Mutating a minibinder against a DsrE-like protein

The starting design was an 84-residue minibinder, three helices and a long tail, modelled against a largely helical patch of a DsrE-like protein.

Target sequence: MKLLIRLHTPTEMASYEGCALALTLATFGHEVQLYLDAPVFGFLMQPNSRLQGMIQALELYDMPPAWLPDDVFSGWIAGMLPTDLATQLVLIPEEVNLQVFEQILTF

Starting design: NLFRVVREIFGGVSESEAVKKMDARIDEAIAKVREKAKKNPDLNPEEAEEFLYNLKRYLRQSALAKESGIHSGNPFFAFFAVDN

Modelled complex:
Amino acid sequence: MKLLIRLHTPTEMASYEGCALALTLATFGHEVQLYLDAPVFGFLMQPNSRLQGMIQALELYDMPPAWLPDDVFSGWIAGMLPTDLATQLVLIPEEVNLQVFEQILTF
Amino acid sequence: NLFRVVREIFGGVSESEAVKKMDARIDEAIAKVREKAKKNPDLNPEEAEEFLYNLKRYLRQSALAKESGIHSGNPFFAFFAVDN
């Protein structure tokens, strides 16, 4: 199954739940793409947050880099992050067709 | 519709067989994490190992609770095990 998991709710619990589900589904062999919307950037930038730790580890799960919104602010935020975190993030490509995902889950 | 996604993953198998498949997949993921960390020292496996071991523990606790008749839970969410 191909899934998109969007993190949008600005609480530590919601962002952790969404990311934990994504990692669980990937572990069980599903194709999972993470999307981090601007409201959760505070947790992404917070040192030692659960979200930061999980994003840094995406390559270990064979997951693609998480998507960020394709805007100037997101690009600036990604450019400010440490390399080990920044390499796990990419601005969502313009050509992406969201209809390829069988489910889109927002947290 | 988290339950719908979980049923789709393991549809067509018994709950006992589903637990065995989940456990085997977690073991494979742990082995993969360790292998990748050996090949690339810039990767820190600690967060992934902790998450996967907690997922394994959560699965085991959920399966034991179901067998005992005490409480039936979805073994799916590792974050409940981490929040203990």
């Amino acid at each position: 199954m191909k899934l998109l998991i969007r993190l949008h709710t600005p609480t530590e619990m919601a962002s952790y739940e969404g990311c934990a589900l994504a990692l669980t589904l990937a572990t069980f062999g599903h194709e999972v793409q993470l999307y981090l919307d601007a409201p959760v950037f505070g947790f992404l930038m917070q040192p030692n947050s659960r979200l930061q730790g999980m994003i840094q580890a995406l390559e270990l799960y064979d997951m693609p880099p998480a998507w960020l919104p394709d805007d100037v602010f997101s690009g600036w935020i990604a450019g400010m992050l440490p390399t080990d975190l920044a390499t796990q993030l990419v601005l969502i490509p313009e050509e992406v067709n969201l209809q390829v995902f069988e489910q889109i889950l927002t947290f | 519709n988290l339950f719908r996604v979980v049923r789709e993953i393991f549809g067509g198998v018994s709950e006992s067989e589903a637990v065995k498949k989940m456990d085997a997949r977690i073991d494979e993921a742990i082995a993969k994490v360790r292998e990748k960390a050996k090949k690339n020292p810039d990767l820190n496996p600690e967060e992934a190992e902790e998450f996967l071991y907690n997922l394994k523990r959560y699965l085991r606790q959920s399966a034991l609770a179901k067998e005992s008749g005490i409480h039936s839970g979805n073994p799916f969410f590792a974050f409940f095990a981490v929040d203990n």

Binder F10, M22, R25 and I26 gathered around target F28. On the third helix, F51, L52 and L55 covered target A20, L23, T24, T27, F28 and Y61. Binder V33, K36 and L43 met target L60, and K32 and K36 formed salt bridges with target D62.

All structures and binding effects here were computed from modelled interfaces, not measured. Each step mutated the parent sequence, the best design so far.

The first step, N40D+E47P, was predicted to weaken binding greatly. Binder N40 had no lasting target contact, while E47 lay against target G53. The variant could not be placed reliably. Proline may have disturbed the third helix, though the change in loop residue 40 could also have mattered.

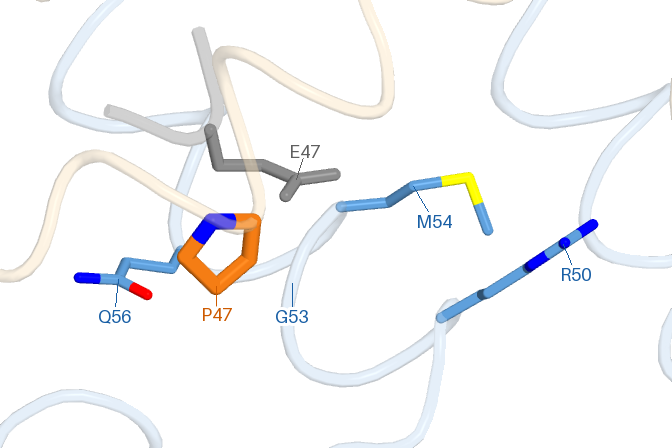
E47P near target R50, G53, M54 and Q56, with the old side chain gray, the new one orange and target residues blue. These views use one predicted model apiece and draw its polar contacts as dashes; the text goes by what most predictions agree on, which may be fewer bonds.

I9M+I26M left predicted binding about the same, so the parent sequence stayed. Binder residue 9 moved from target H30 to F28, residue 26 added T27 to its F28 contact, and binder L59 also reached F28. Flexible methionines apparently offered another way to cover the same ring.

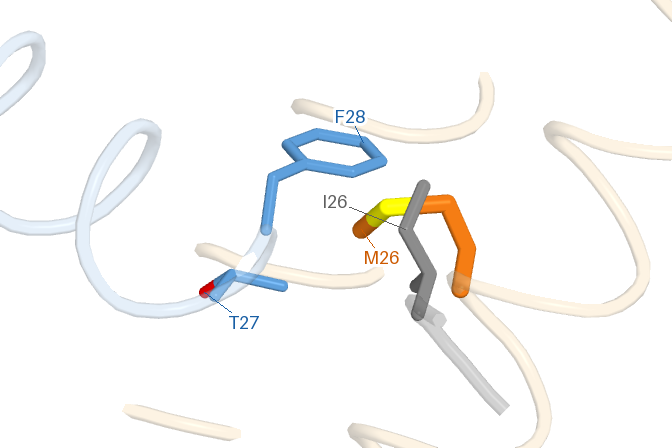
I26M beside target T27 and F28.

P45F+L55R brought a large predicted loss. Binder P45 had only grazed target L60, but L55 had rested on T24 and F28. No dependable binding mode emerged, plausibly because arginine put a charge into a mostly nonpolar contact.

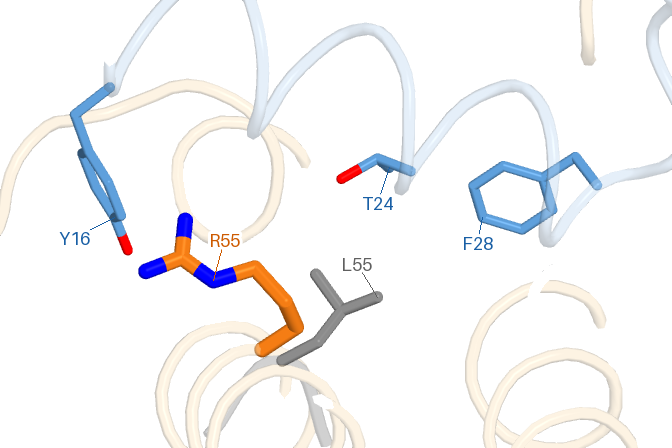
L55R with target Y16, T24 and F28.

For N44D+L52A, the predicted effect was strongly negative. Binder N44 had brushed target L60, and L52 had spanned T27 and Y61. The variant's placement was uncertain. Alanine may have left a cavity, and the aspartate may have been unwelcome near acidic target E59 and D62.

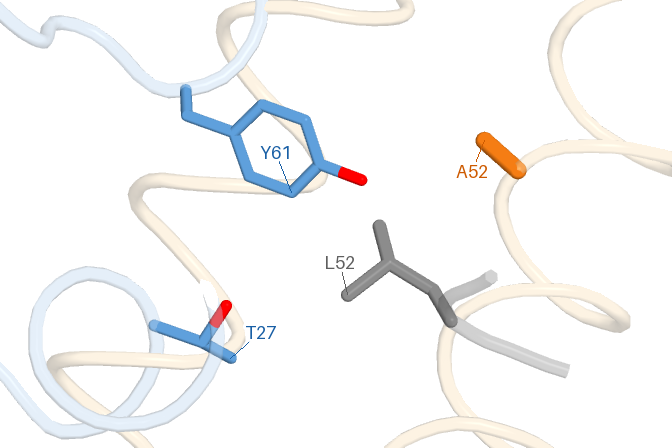
L52A by target T27 and Y61, with the variant overlaid on the earlier pose.

R4E+R25T was predicted to strengthen binding, and the variant became the parent sequence. Binder residue 4, on the first helix, made no stable target contact in either form. Residue 25, on the second, stayed against target F28. The binder shifted, bringing its V6 and I9 onto F28 and its L2 onto target T24. The shorter threonine may have let the first helix settle around the ring, although neither mutation was tested alone.

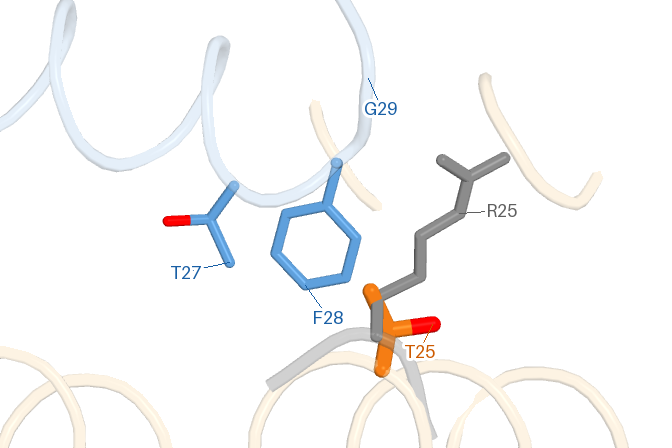
R25T next to target T27, F28 and G29.

V5A+F10L was predicted to destabilize the complex. Binder residue 5 lost its faint contact with target L25, and residue 10 went from lying against F28 to skimming it. Both first-helix side chains shrank, and leucine probably covered F28 less well than another aromatic ring.

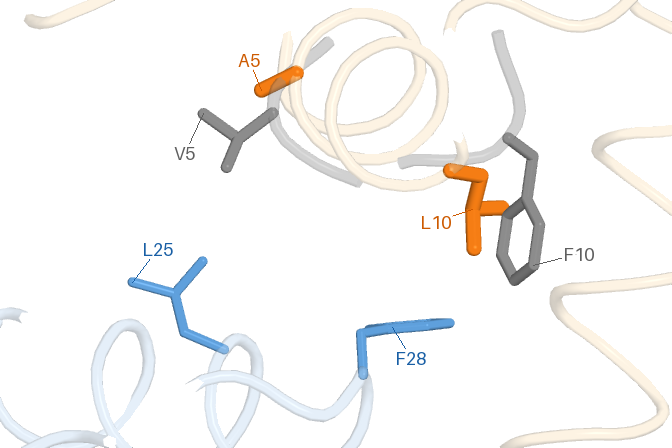
F10L and V5A with target L25 and F28.

F51Y+A81T gave a steep predicted loss. Binder F51 had nestled among target A20, L23 and Y61, whereas tail residue A81 had only brushed E17. The variant found no convincing fit. Tyrosine adds just a hydroxyl, but burying one without a hydrogen-bond partner is costly, which may have been the problem.

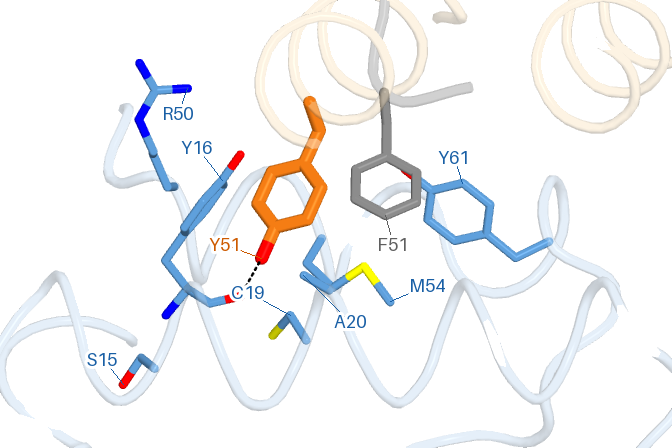
F51Y among target S15, Y16, C19, A20, R50, M54 and Y61.

F51T+F79N was predicted to weaken binding severely. It replaced the same ring at binder position 51 and a tail ring that had leaned on target Y16, and the complex could not be modelled with confidence. Both F51 substitutions added polarity, suggesting a preference for a large, fully nonpolar side chain, though each came with a second mutation.

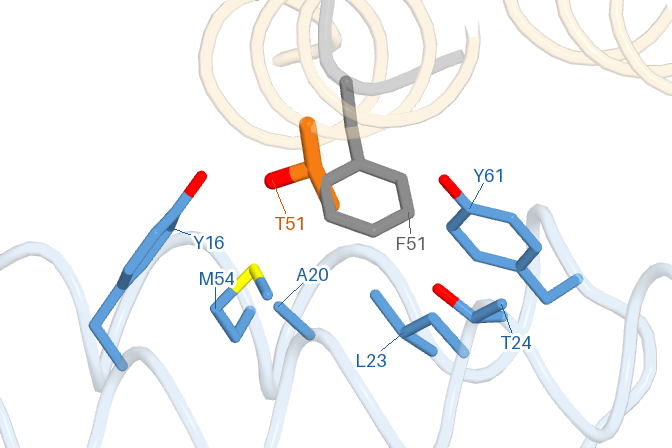
F51T among target Y16, A20, L23, T24, M54 and Y61.

The predicted effect of V6I+D83K was negative. Binder residue 6 lost its contact with target F28, tail residue 83 lost its light touch on F107, and binder L2 left T24. Isoleucine's extra carbon may have nudged the first helix away, but the charge reversal could also have contributed.

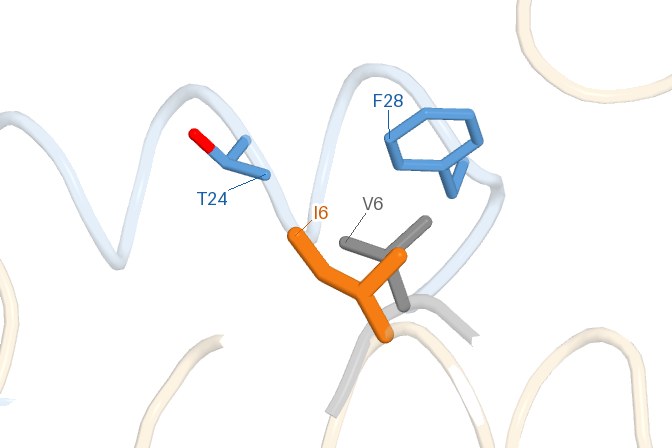
V6I near target T24 and F28.

A37G+A81L made essentially no predicted difference and was not kept. Binder A37, on the second helix, had grazed target L60, and A81 had grazed E17. Neither replacement held a target contact, so these marginal touches seemed dispensable.

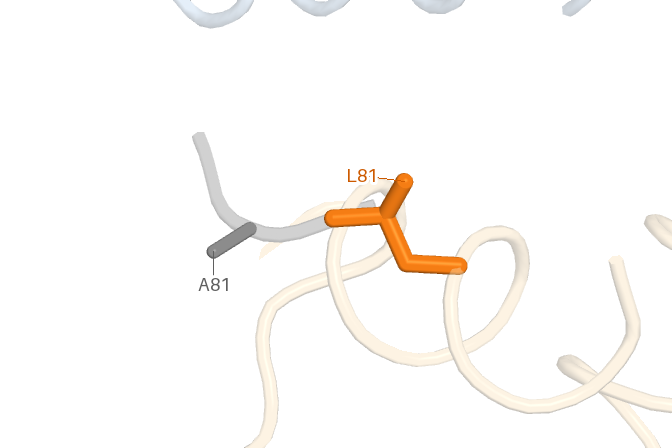
A81L with the old binder overlaid on the new pose and no target residue close enough to draw.

F10L+A37R was predicted to destabilize the complex substantially. Leucine at binder position 10 again only skimmed target F28, and R37 made no lasting contact, although binder A48 gained one with L60. A second predicted loss involving F10L pointed to the value of that ring. The contacts did not explain why this loss was larger.

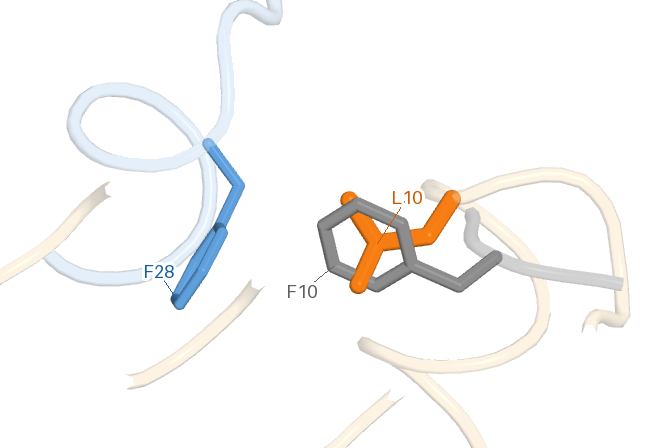
F10L beside target F28.

A37G+N44V produced a predicted gain and was carried into the parent sequence. Binder G37 gave up alanine's light contact with target L60, while V44, in the loop before the third helix, grazed L60 as asparagine had. Farther away, binder F79 and F80 gained contacts with target E17. Since A37G had appeared in a neutral pair, valine may have mattered more, perhaps as a nonpolar neighbor for L60. The local contacts offered no clear explanation, and neither mutation was isolated.

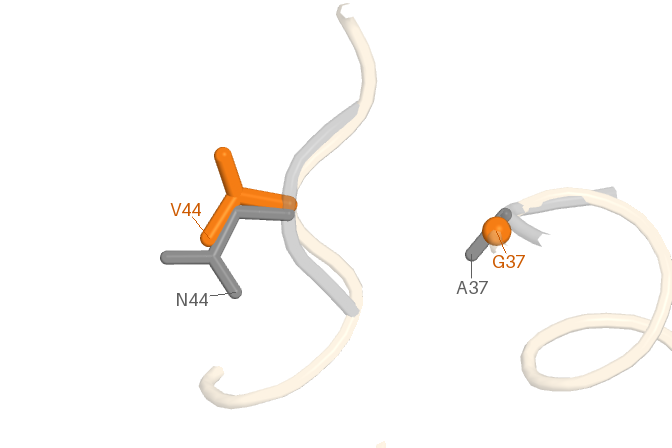
N44V and A37G, with no target residue near enough to draw.

With L2V+N40F, binding was predicted to weaken sharply. Binder L2 had reached target T24, and N40 had no regular partner on the target. The resulting arrangement was unreliable. Valine might have been too short for T24, or phenylalanine might have upset the loop.

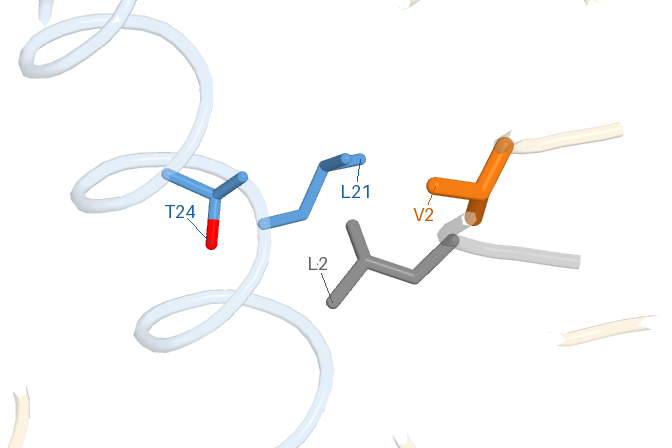
L2V by target L21 and T24, with the variant superimposed on the earlier pose.

N40F+F77W led to a large predicted loss. Binder F77, in the tail, had lightly touched target Y16 and A20, and the variant had no trustworthy placement. Tryptophan could have crowded that spot, but the recurrence of N40F raised suspicion about the loop.

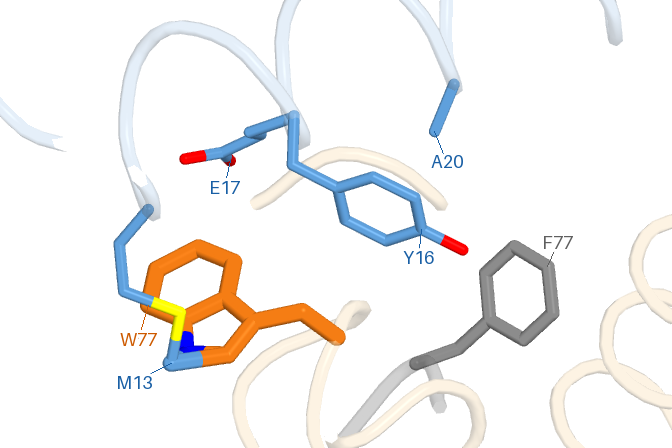
F77W near target M13, Y16, E17 and A20.

The predicted effect of L2F+F80K was heavily negative. Binder F2 kept the contact with target T24 and added L21, but K80 lost the phenylalanine's hold on E17 and A20. As the binder shifted, its V6 left F28 and its F79 left E17. Lysine formed no lasting salt bridge with E17, suggesting that the ring's broad surface had been more useful than an opposite charge. The bulkier F2 may also have displaced the first helix.

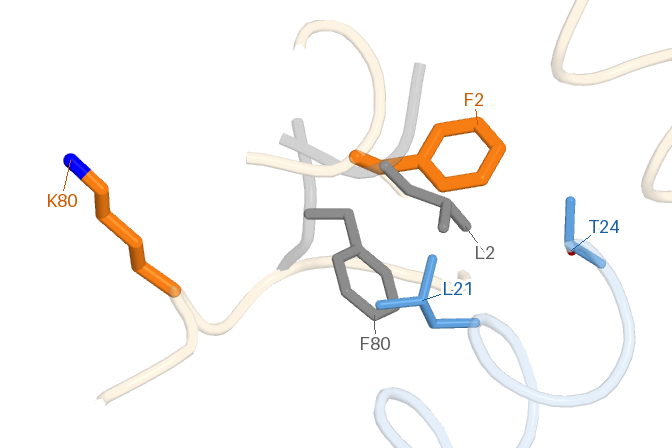
F80K and L2F with target L21 and T24, the old binder overlaid on the new pose.

N40F+A81L was predicted to destabilize the complex greatly. Neither binder position had a persistent target contact in the parent sequence, yet the variant could not be positioned with any certainty. A81L had been tolerated in an earlier pair, making N40F the likelier cause. Asparagine can adopt unusual backbone angles and hydrogen-bond within turns, so N40 may have shaped the loop in a way that neither phenylalanine nor aspartate could.

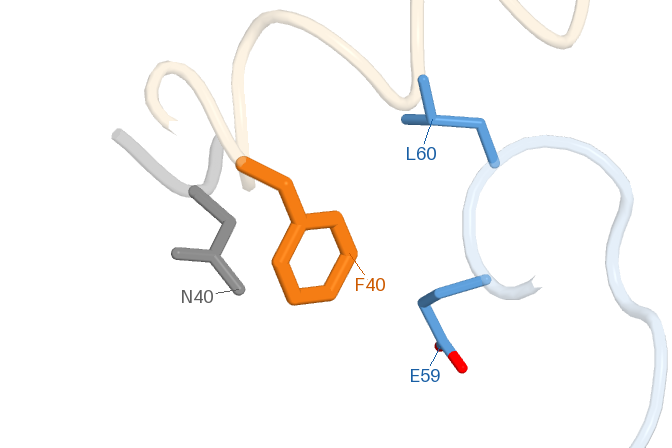
N40F near target E59 and L60.

The best design carried R4E+R25T+A37G+N44V. It had a confidently modelled interface and was predicted to bind much more strongly than the starting design.

Final design: NLFEVVREIFGGVSESEAVKKMDATIDEAIAKVREKGKKNPDLVPEEAEEFLYNLKRYLRQSALAKESGIHSGNPFFAFFAVDN

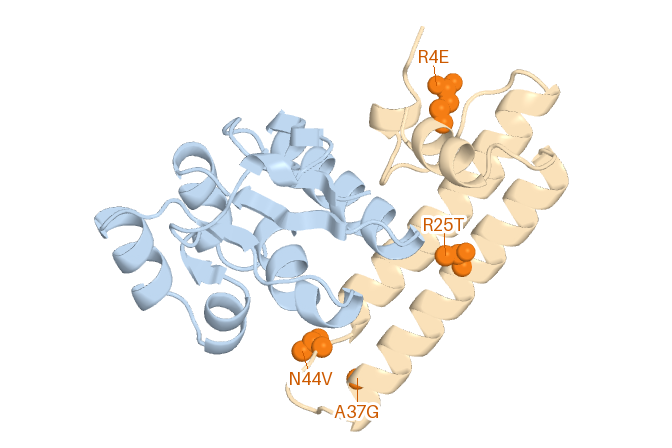
The final complex, with the target pale blue, the binder pale orange and side chains changed from the start as orange spheres.

For this target, the predictions favor enclosing F28 with mostly nonpolar side chains: binder V6, I9, F10, M22, T25, I26 and L59. An aromatic ring appears preferable at 10 and a compact residue at 6, while 9 and 26 tolerated methionine together. They also favor a nonpolar face on the third helix, with F51 against target A20, L23, M54 and Y61, L52 against T27 and Y61, and L55 against T24, which L2 also reaches.

At the edges, the favored design keeps binder F79 and F80 over target Y16, E17 and A20. Binder V33, L43 and A48 meet target L60, and K36 supplies a salt bridge to D62 and a hydrogen bond to the backbone of E59. Although all the evidence came from paired mutations, the predictions argue against polar or charged replacements at binder 51, 55, 79 and 80, smaller side chains at 10 and 52, proline at 47, and replacing N40, even though it makes no lasting contact with the target.